Q: Which surface of the target does the binder cover?

A: It covers a patch of helices and adjoining loops, where aromatic side chains lie among charged ones, on a HEAT repeat domain-containing protein from Methanogenium. All structures and changes in binding described here are computed, not measured.

Q: The target sequence is: MIPEKSVEEIIADLLSDDGVLRQSAESSLKDLPAEIVLPEISVLLRSPDKSIRKRGMELFCCIGCDAVPSLAVLMNDDEWIVRYRAVEALGIIGGDVAHSLLVEALQDSRDHVRYMAAKGLGLSSGIEAADAVAVLLDDENEFVRASSARALGQMNLMAYAPLIEGALQRENYEKTRAVMLEALINLGRDR

The starting minibinder is: MTIEEFKELFDKAEKKLKEDPGFTEEDLFEFISFAKEVVKKHPELKEEYEKALKEFLKSLNKQ

How do they meet?

A: Mostly through the binder's second helix, which lies against target His112, Tyr115 and Phe143 and pairs acidic side chains with target Lys50, Lys119 and Arg150. The third helix reaches target Glu174.

Q: What does the binder substitution p.Phe29Ala do?

A: Phe29 nestles among target Asp111, His112, Tyr115, Asn141 and Phe143. The variant ranks lower than the start, and the model cannot place it reliably. A methyl group probably leaves empty the space that the ring fills.

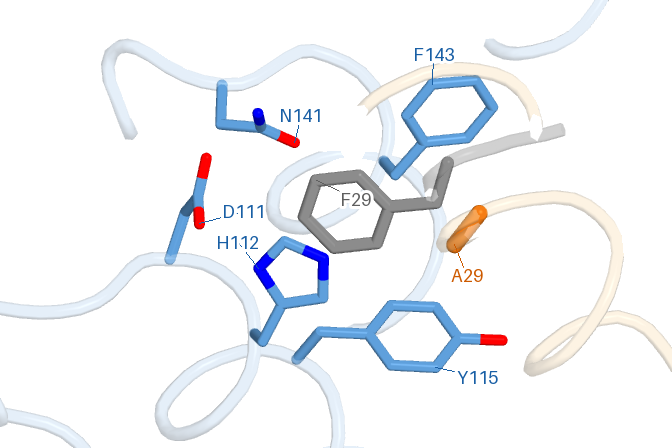
The p.Phe29Ala site with target Asp111, His112, Tyr115, Asn141 and Phe143, showing the old side chain in gray, the new in orange and target residues in blue. These views use one predicted model apiece and draw its polar contacts as dashes; the description keeps to bonds found in a majority of the models.

Q: What about p.Pro21Gly?

A: Pro21 sits in a binder loop without lasting target contact. This variant comes out ahead in the prediction and becomes the running best. Glycine makes no steady contact either, and binder Asn61 stops packing against target Glu174. The contacts don't explain the gain, though a freer loop may help the helices settle.

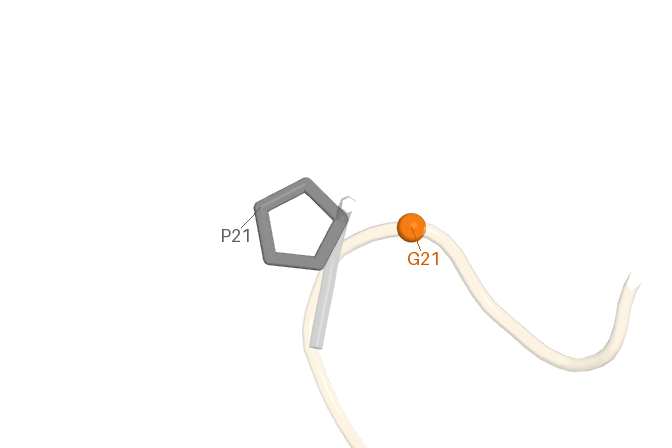
The p.Pro21Gly site, with the old binder laid onto the new pose and no target residue close enough to draw.

Q: And p.Leu57Ile?

A: Leu57, in the third helix, only grazes target Lys175. The variant ranks about level with the running best and is not kept. Isoleucine brushes target Tyr173 and Glu174, while binder Ser33 loses its hydrogen bond to target His112. One glancing contact seems as good as another.

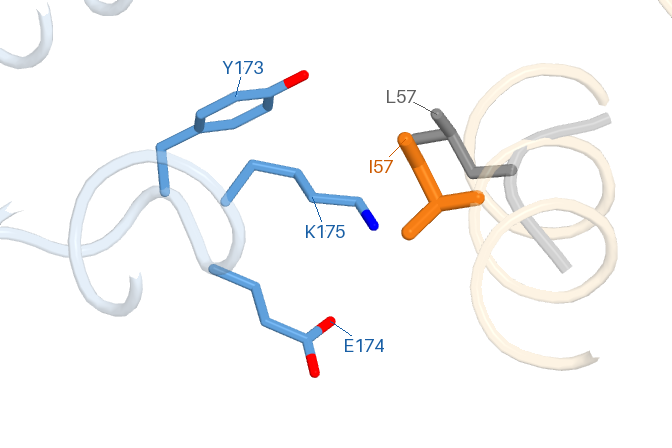
The p.Leu57Ile site with target Tyr173, Glu174 and Lys175.

Q: How does p.Glu25Val/p.Phe29Tyr fare?

A: Glu25 hydrogen-bonds to target Tyr115, leans on Phe143 and forms a salt bridge with Arg150, while Phe29 occupies its niche by target His112. By the model, the variant is far less likely to bind, and no dependable pose emerges. Valine cannot make those polar bonds, and tyrosine's hydroxyl may crowd the niche, but their effects cannot be separated.

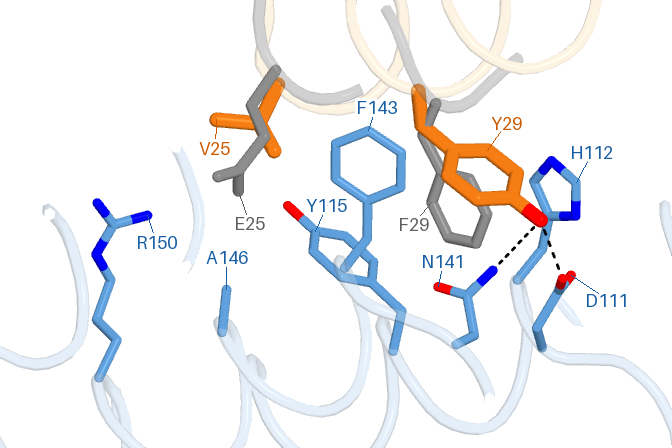
The p.Glu25Val/p.Phe29Tyr sites with target residues including His112, Tyr115, Phe143 and Arg150.

Q: What happens with p.Leu57His/p.Asn61Ala?

A: Both old residues merely skim target Lys175. The pair is predicted to strengthen binding and is carried forward. His57 rests against target Tyr173, Ala61 lightly touches Glu174, and binder Ser33 loses its hydrogen bond to target His112. Ring-to-ring packing could be the benefit, although neither substitution is tested alone.

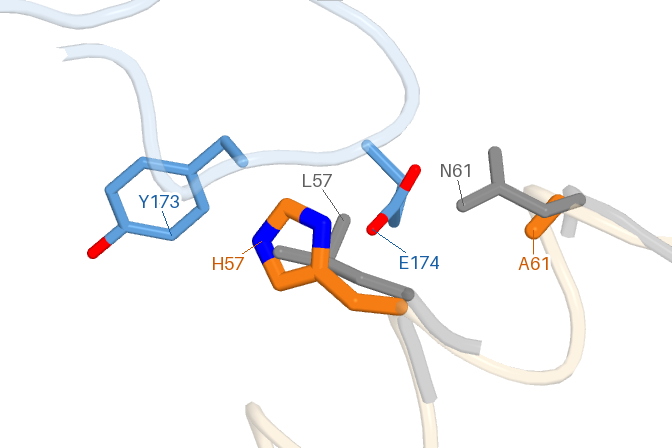
The p.Leu57His/p.Asn61Ala sites with target Tyr173 and Glu174, the old binder laid onto the new pose.

Q: And p.Glu30Pro/p.Ser33Gln?

A: Glu30 forms a salt bridge with target Lys50, and Ser33 just reaches target Arg110 and His112. The variant falls far behind in the prediction, with no trustworthy pose. Proline removes the charge and tends to disrupt helices, and glutamine needs more room than serine. Either could be responsible.

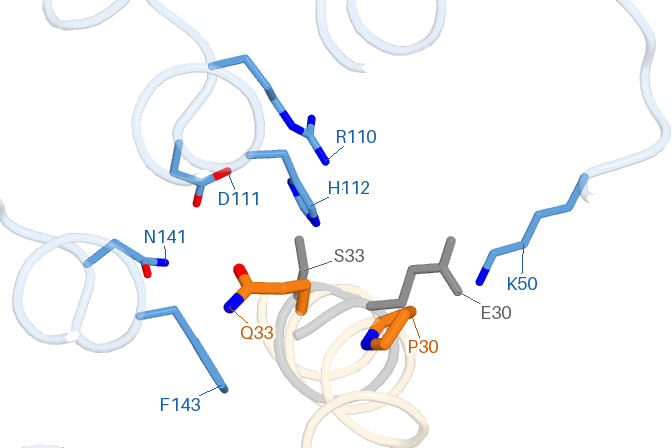
The p.Glu30Pro/p.Ser33Gln sites with target residues including Lys50, Arg110 and His112, the variant laid onto the earlier pose.

Q: What does p.Phe29Glu do?

A: It replaces the ring lying between target His112, Tyr115 and Phe143 with an acid. Binding is predicted to weaken greatly, and the binder's placement becomes uncertain. As with alanine, the aromatic packing is probably missed, and a partly buried charge near target Asp111 may add to the cost.

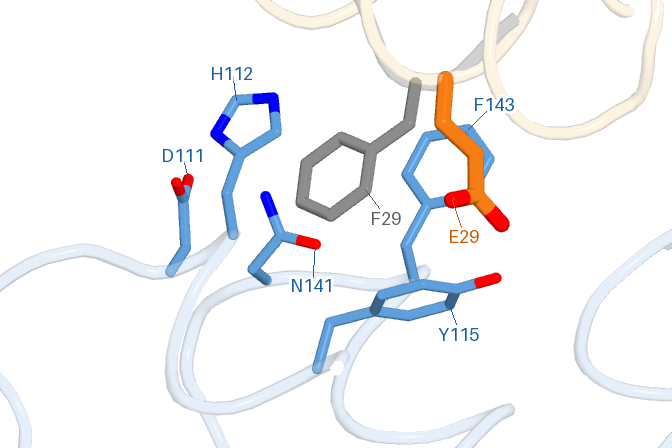
The p.Phe29Glu site with target Asp111, His112, Tyr115, Asn141 and Phe143, the variant laid onto the earlier pose.

Q: How about p.Lys36Tyr?

A: Lys36, further along the second helix, pairs with target Glu142. The variant ranks far lower and has no reliable pose. Tyrosine cannot supply the positive charge, and its ring may fit poorly here.

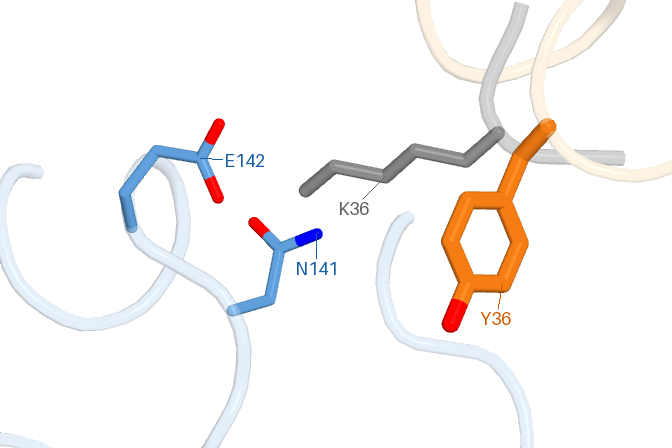
The p.Lys36Tyr site with target Asn141 and Glu142, the variant laid onto the earlier pose.

Q: What follows from p.His57Arg?

A: His57 lies against target Tyr173. With arginine, the model makes the design less likely to bind, so histidine stays. Yet arginine keeps that packing, hydrogen-bonds to Tyr173 and forms a salt bridge with target Glu142. These contacts don't account for the loss; immobilizing a long, well-hydrated side chain may cost more than they return.

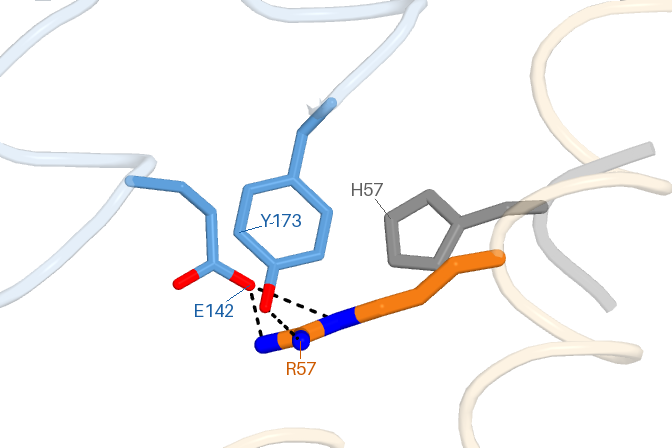
The p.His57Arg site with target Glu142 and Tyr173.

Q: And p.Leu60Trp?

A: Leu60, near the end of the third helix, has no persistent target contact. The variant ranks higher and becomes the running best. Tryptophan packs against target Phe143 and Lys175. Binder Leu53 now meets target Tyr173, and binder His57 and Ala61 meet Lys175. The large ring plausibly spans a gap and seats this helix more closely.

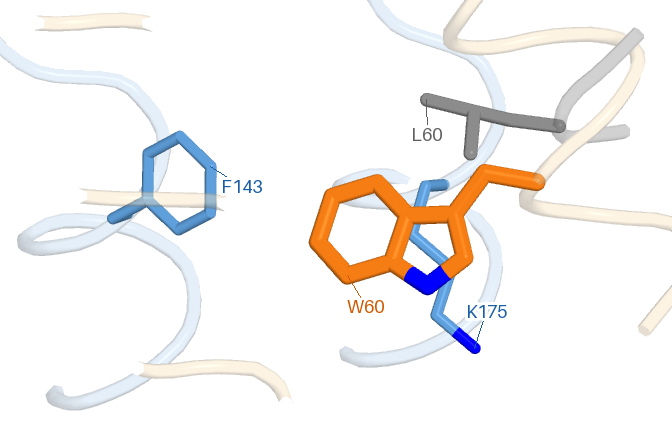
The p.Leu60Trp site with target Phe143 and Lys175.

Q: What about p.Phe29Val/p.Ala61Val?

A: Phe29 still fills its niche by target His112 and Tyr115, and Ala61 now sits against target Glu174 and Lys175. This pair comes out far behind in the prediction, without a convincing pose. Given the single substitutions at position 29, losing the ring is a likely cause, though added bulk at 61 may contribute.

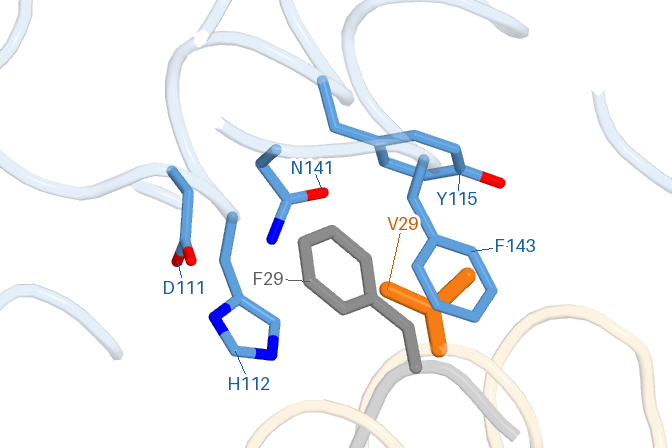
The p.Phe29Val site with target Asp111, His112, Tyr115, Asn141 and Phe143, the variant laid onto the earlier pose.

Q: How does p.Glu25Tyr do?

A: Glu25 lies against target Tyr115 and Phe143, with a hydrogen bond to the former and a salt bridge to Arg150. Tyrosine is predicted to weaken binding sharply, and the model finds no secure placement. Despite the aromatic neighbors, this site appears to need the carboxylate, which valine also lacks.

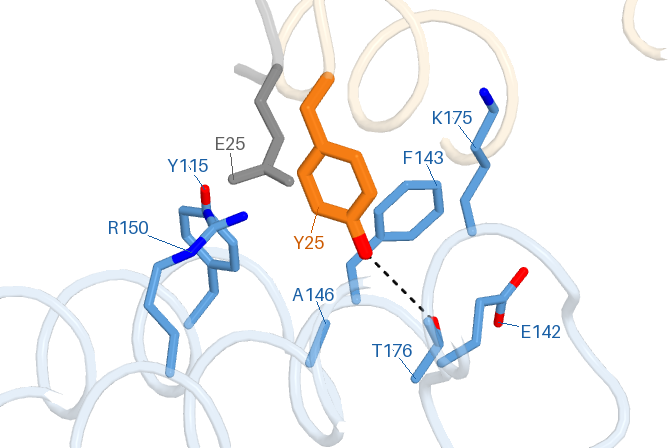
The p.Glu25Tyr site with target residues including Tyr115, Phe143 and Arg150.

Q: And p.Lys54Leu/p.Ala61Asp?

A: Lys54 rests on target Tyr173, and Ala61 on Glu174 and Lys175. The variant ranks much lower. Leu54 holds no steady contact, and Asp61 puts a negative charge near target Glu174. Binder Lys58 comes off Glu174, Trp60 leaves target Phe143, and Glu26 trades a salt bridge with target Arg85 for packing on Tyr115. Repulsion may displace the third helix, but the loss of lysine could matter too.

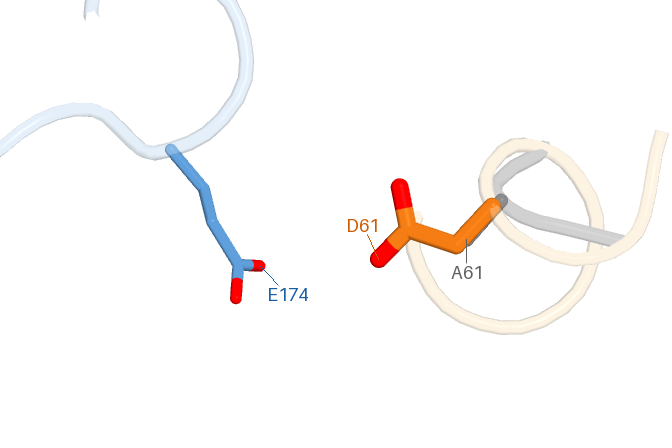
The p.Ala61Asp site with target Glu174, the old binder laid onto the new pose.

Q: What does p.Lys36Tyr do now that Trp60 is present?

A: Lys36 still forms its salt bridge with target Glu142. The variant is again far less likely to bind, by the model, and its pose is unresolved. The extra third-helix packing apparently cannot compensate.

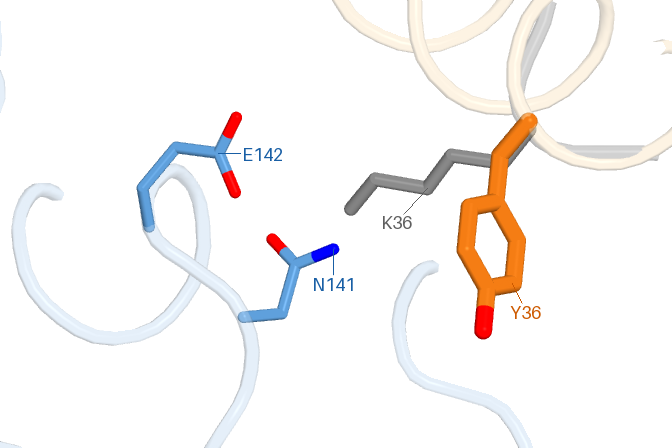
The p.Lys36Tyr site with target Asn141 and Glu142, the variant laid onto the earlier pose.

Q: What about p.Lys58Gly?

A: Lys58 lies along target Glu174. Glycine comes out behind in the prediction. It keeps no regular target contact, binder Lys54 loses target Tyr173, and binder Glu26 shifts from target Arg85 to Tyr115. Removing the side chain and loosening the helix may both hurt.

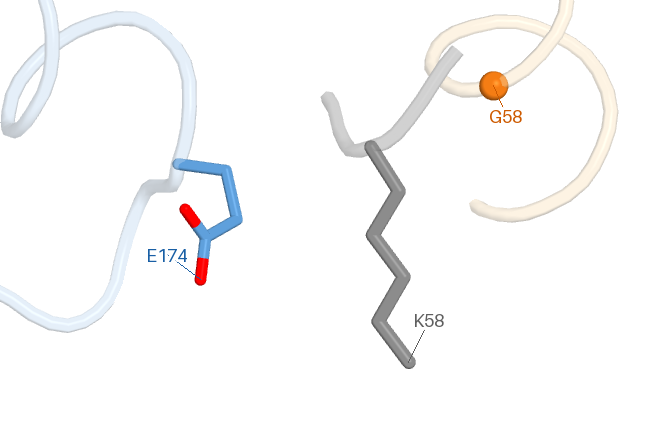
The p.Lys58Gly site with target Glu174.

Q: And p.Glu30Lys?

A: Glu30 is paired with target Lys50. Reversing its charge is predicted to weaken binding greatly, leaving no credible pose. Attraction presumably turns into repulsion, and the proline variant also lacks this salt bridge.

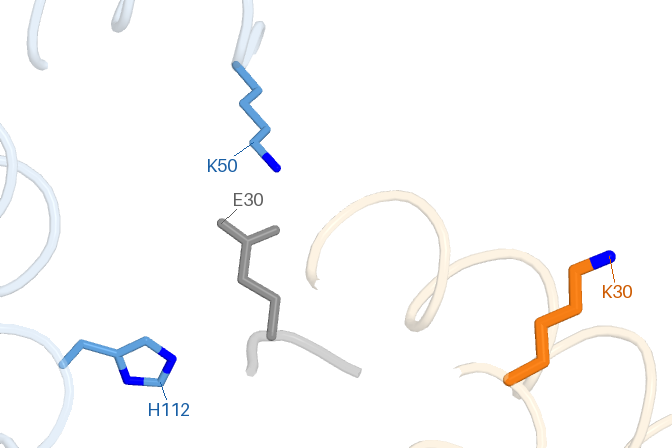
The p.Glu30Lys site with target Lys50 and His112, the variant laid onto the earlier pose.

Q: How does p.Leu28Val fare?

A: Leu28, in the second helix, packs against target Phe143. The variant comes out far ahead in the prediction and is the new running best. Valine keeps that contact, while binder Glu26 gains packing on target Tyr115 and loses its salt bridge with Arg85. That shift also occurs in lower-ranked variants, so the contacts don't explain the gain. Perhaps the shorter side chain fits better alongside binder Trp60, which shares Phe143.

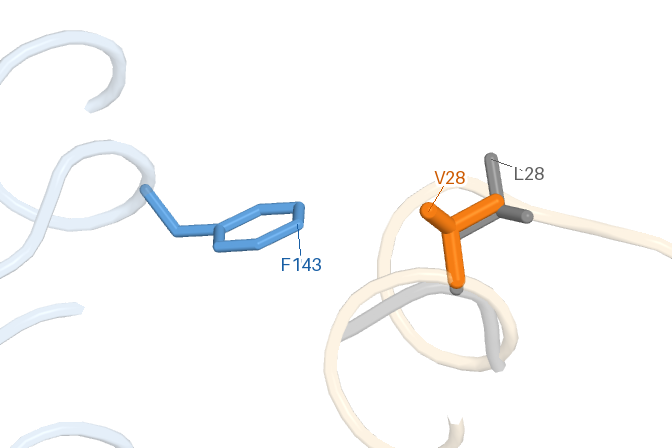
The p.Leu28Val site with target Phe143.

Q: And p.Ser33Thr?

A: In the running best, Ser33 hydrogen-bonds to target His112. Predicted binding is essentially unchanged, so serine stays. Threonine keeps the bond and adds packing on His112, suggesting that its methyl group is tolerated but adds little.

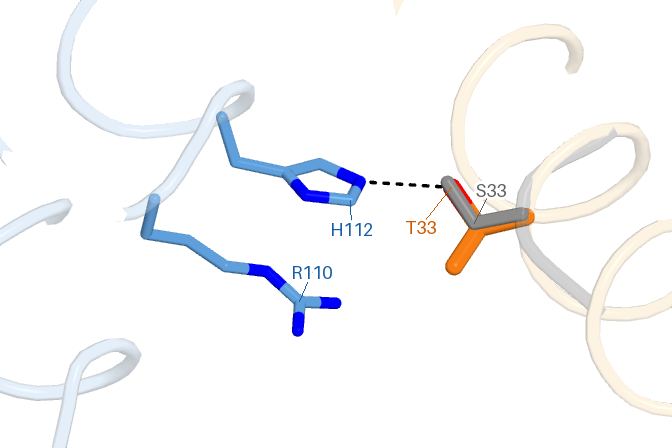
The p.Ser33Thr site with target Arg110 and His112.

Q: Which design is best overall?

A: The one carrying p.Pro21Gly/p.Leu28Val/p.Leu57His/p.Leu60Trp/p.Asn61Ala. It ranks far higher than the start, and its interface is predicted with confidence.

Its sequence is: MTIEEFKELFDKAEKKLKEDGGFTEEDVFEFISFAKEVVKKHPELKEEYEKALKEFHKSWAKQ

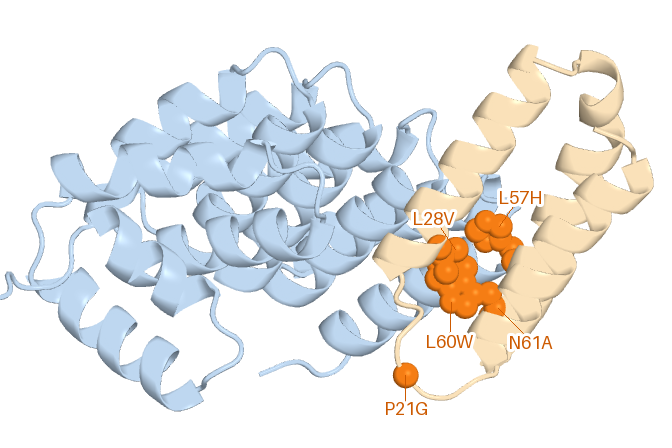
The whole final complex, with the target pale blue, the binder pale orange and side chains that differ from the start as orange spheres.

Q: What does this target want from a binder?

A: On the binder's second helix, the predictions favor phenylalanine at 29, among target His112, Tyr115 and Phe143, and valine over leucine at 28, against Phe143. Around these they favor matched charges: Glu25 facing target Arg150, Glu30 facing target Lys50 and Lys36 facing target Glu142. Serine and threonine serve equally at 33.

On the third helix, they favor tryptophan at 60, reaching target Phe143 and Lys175, histidine at 57 together with alanine at 61, and retaining the lysine at 58. Glycine is preferred to proline at loop position 21.

They disfavor losing the ring at 29, removing those charge pairs, arginine at 57 and glycine at 58. Proline within the second helix and an acid beside target Glu174 also look risky, though each appears only alongside another substitution.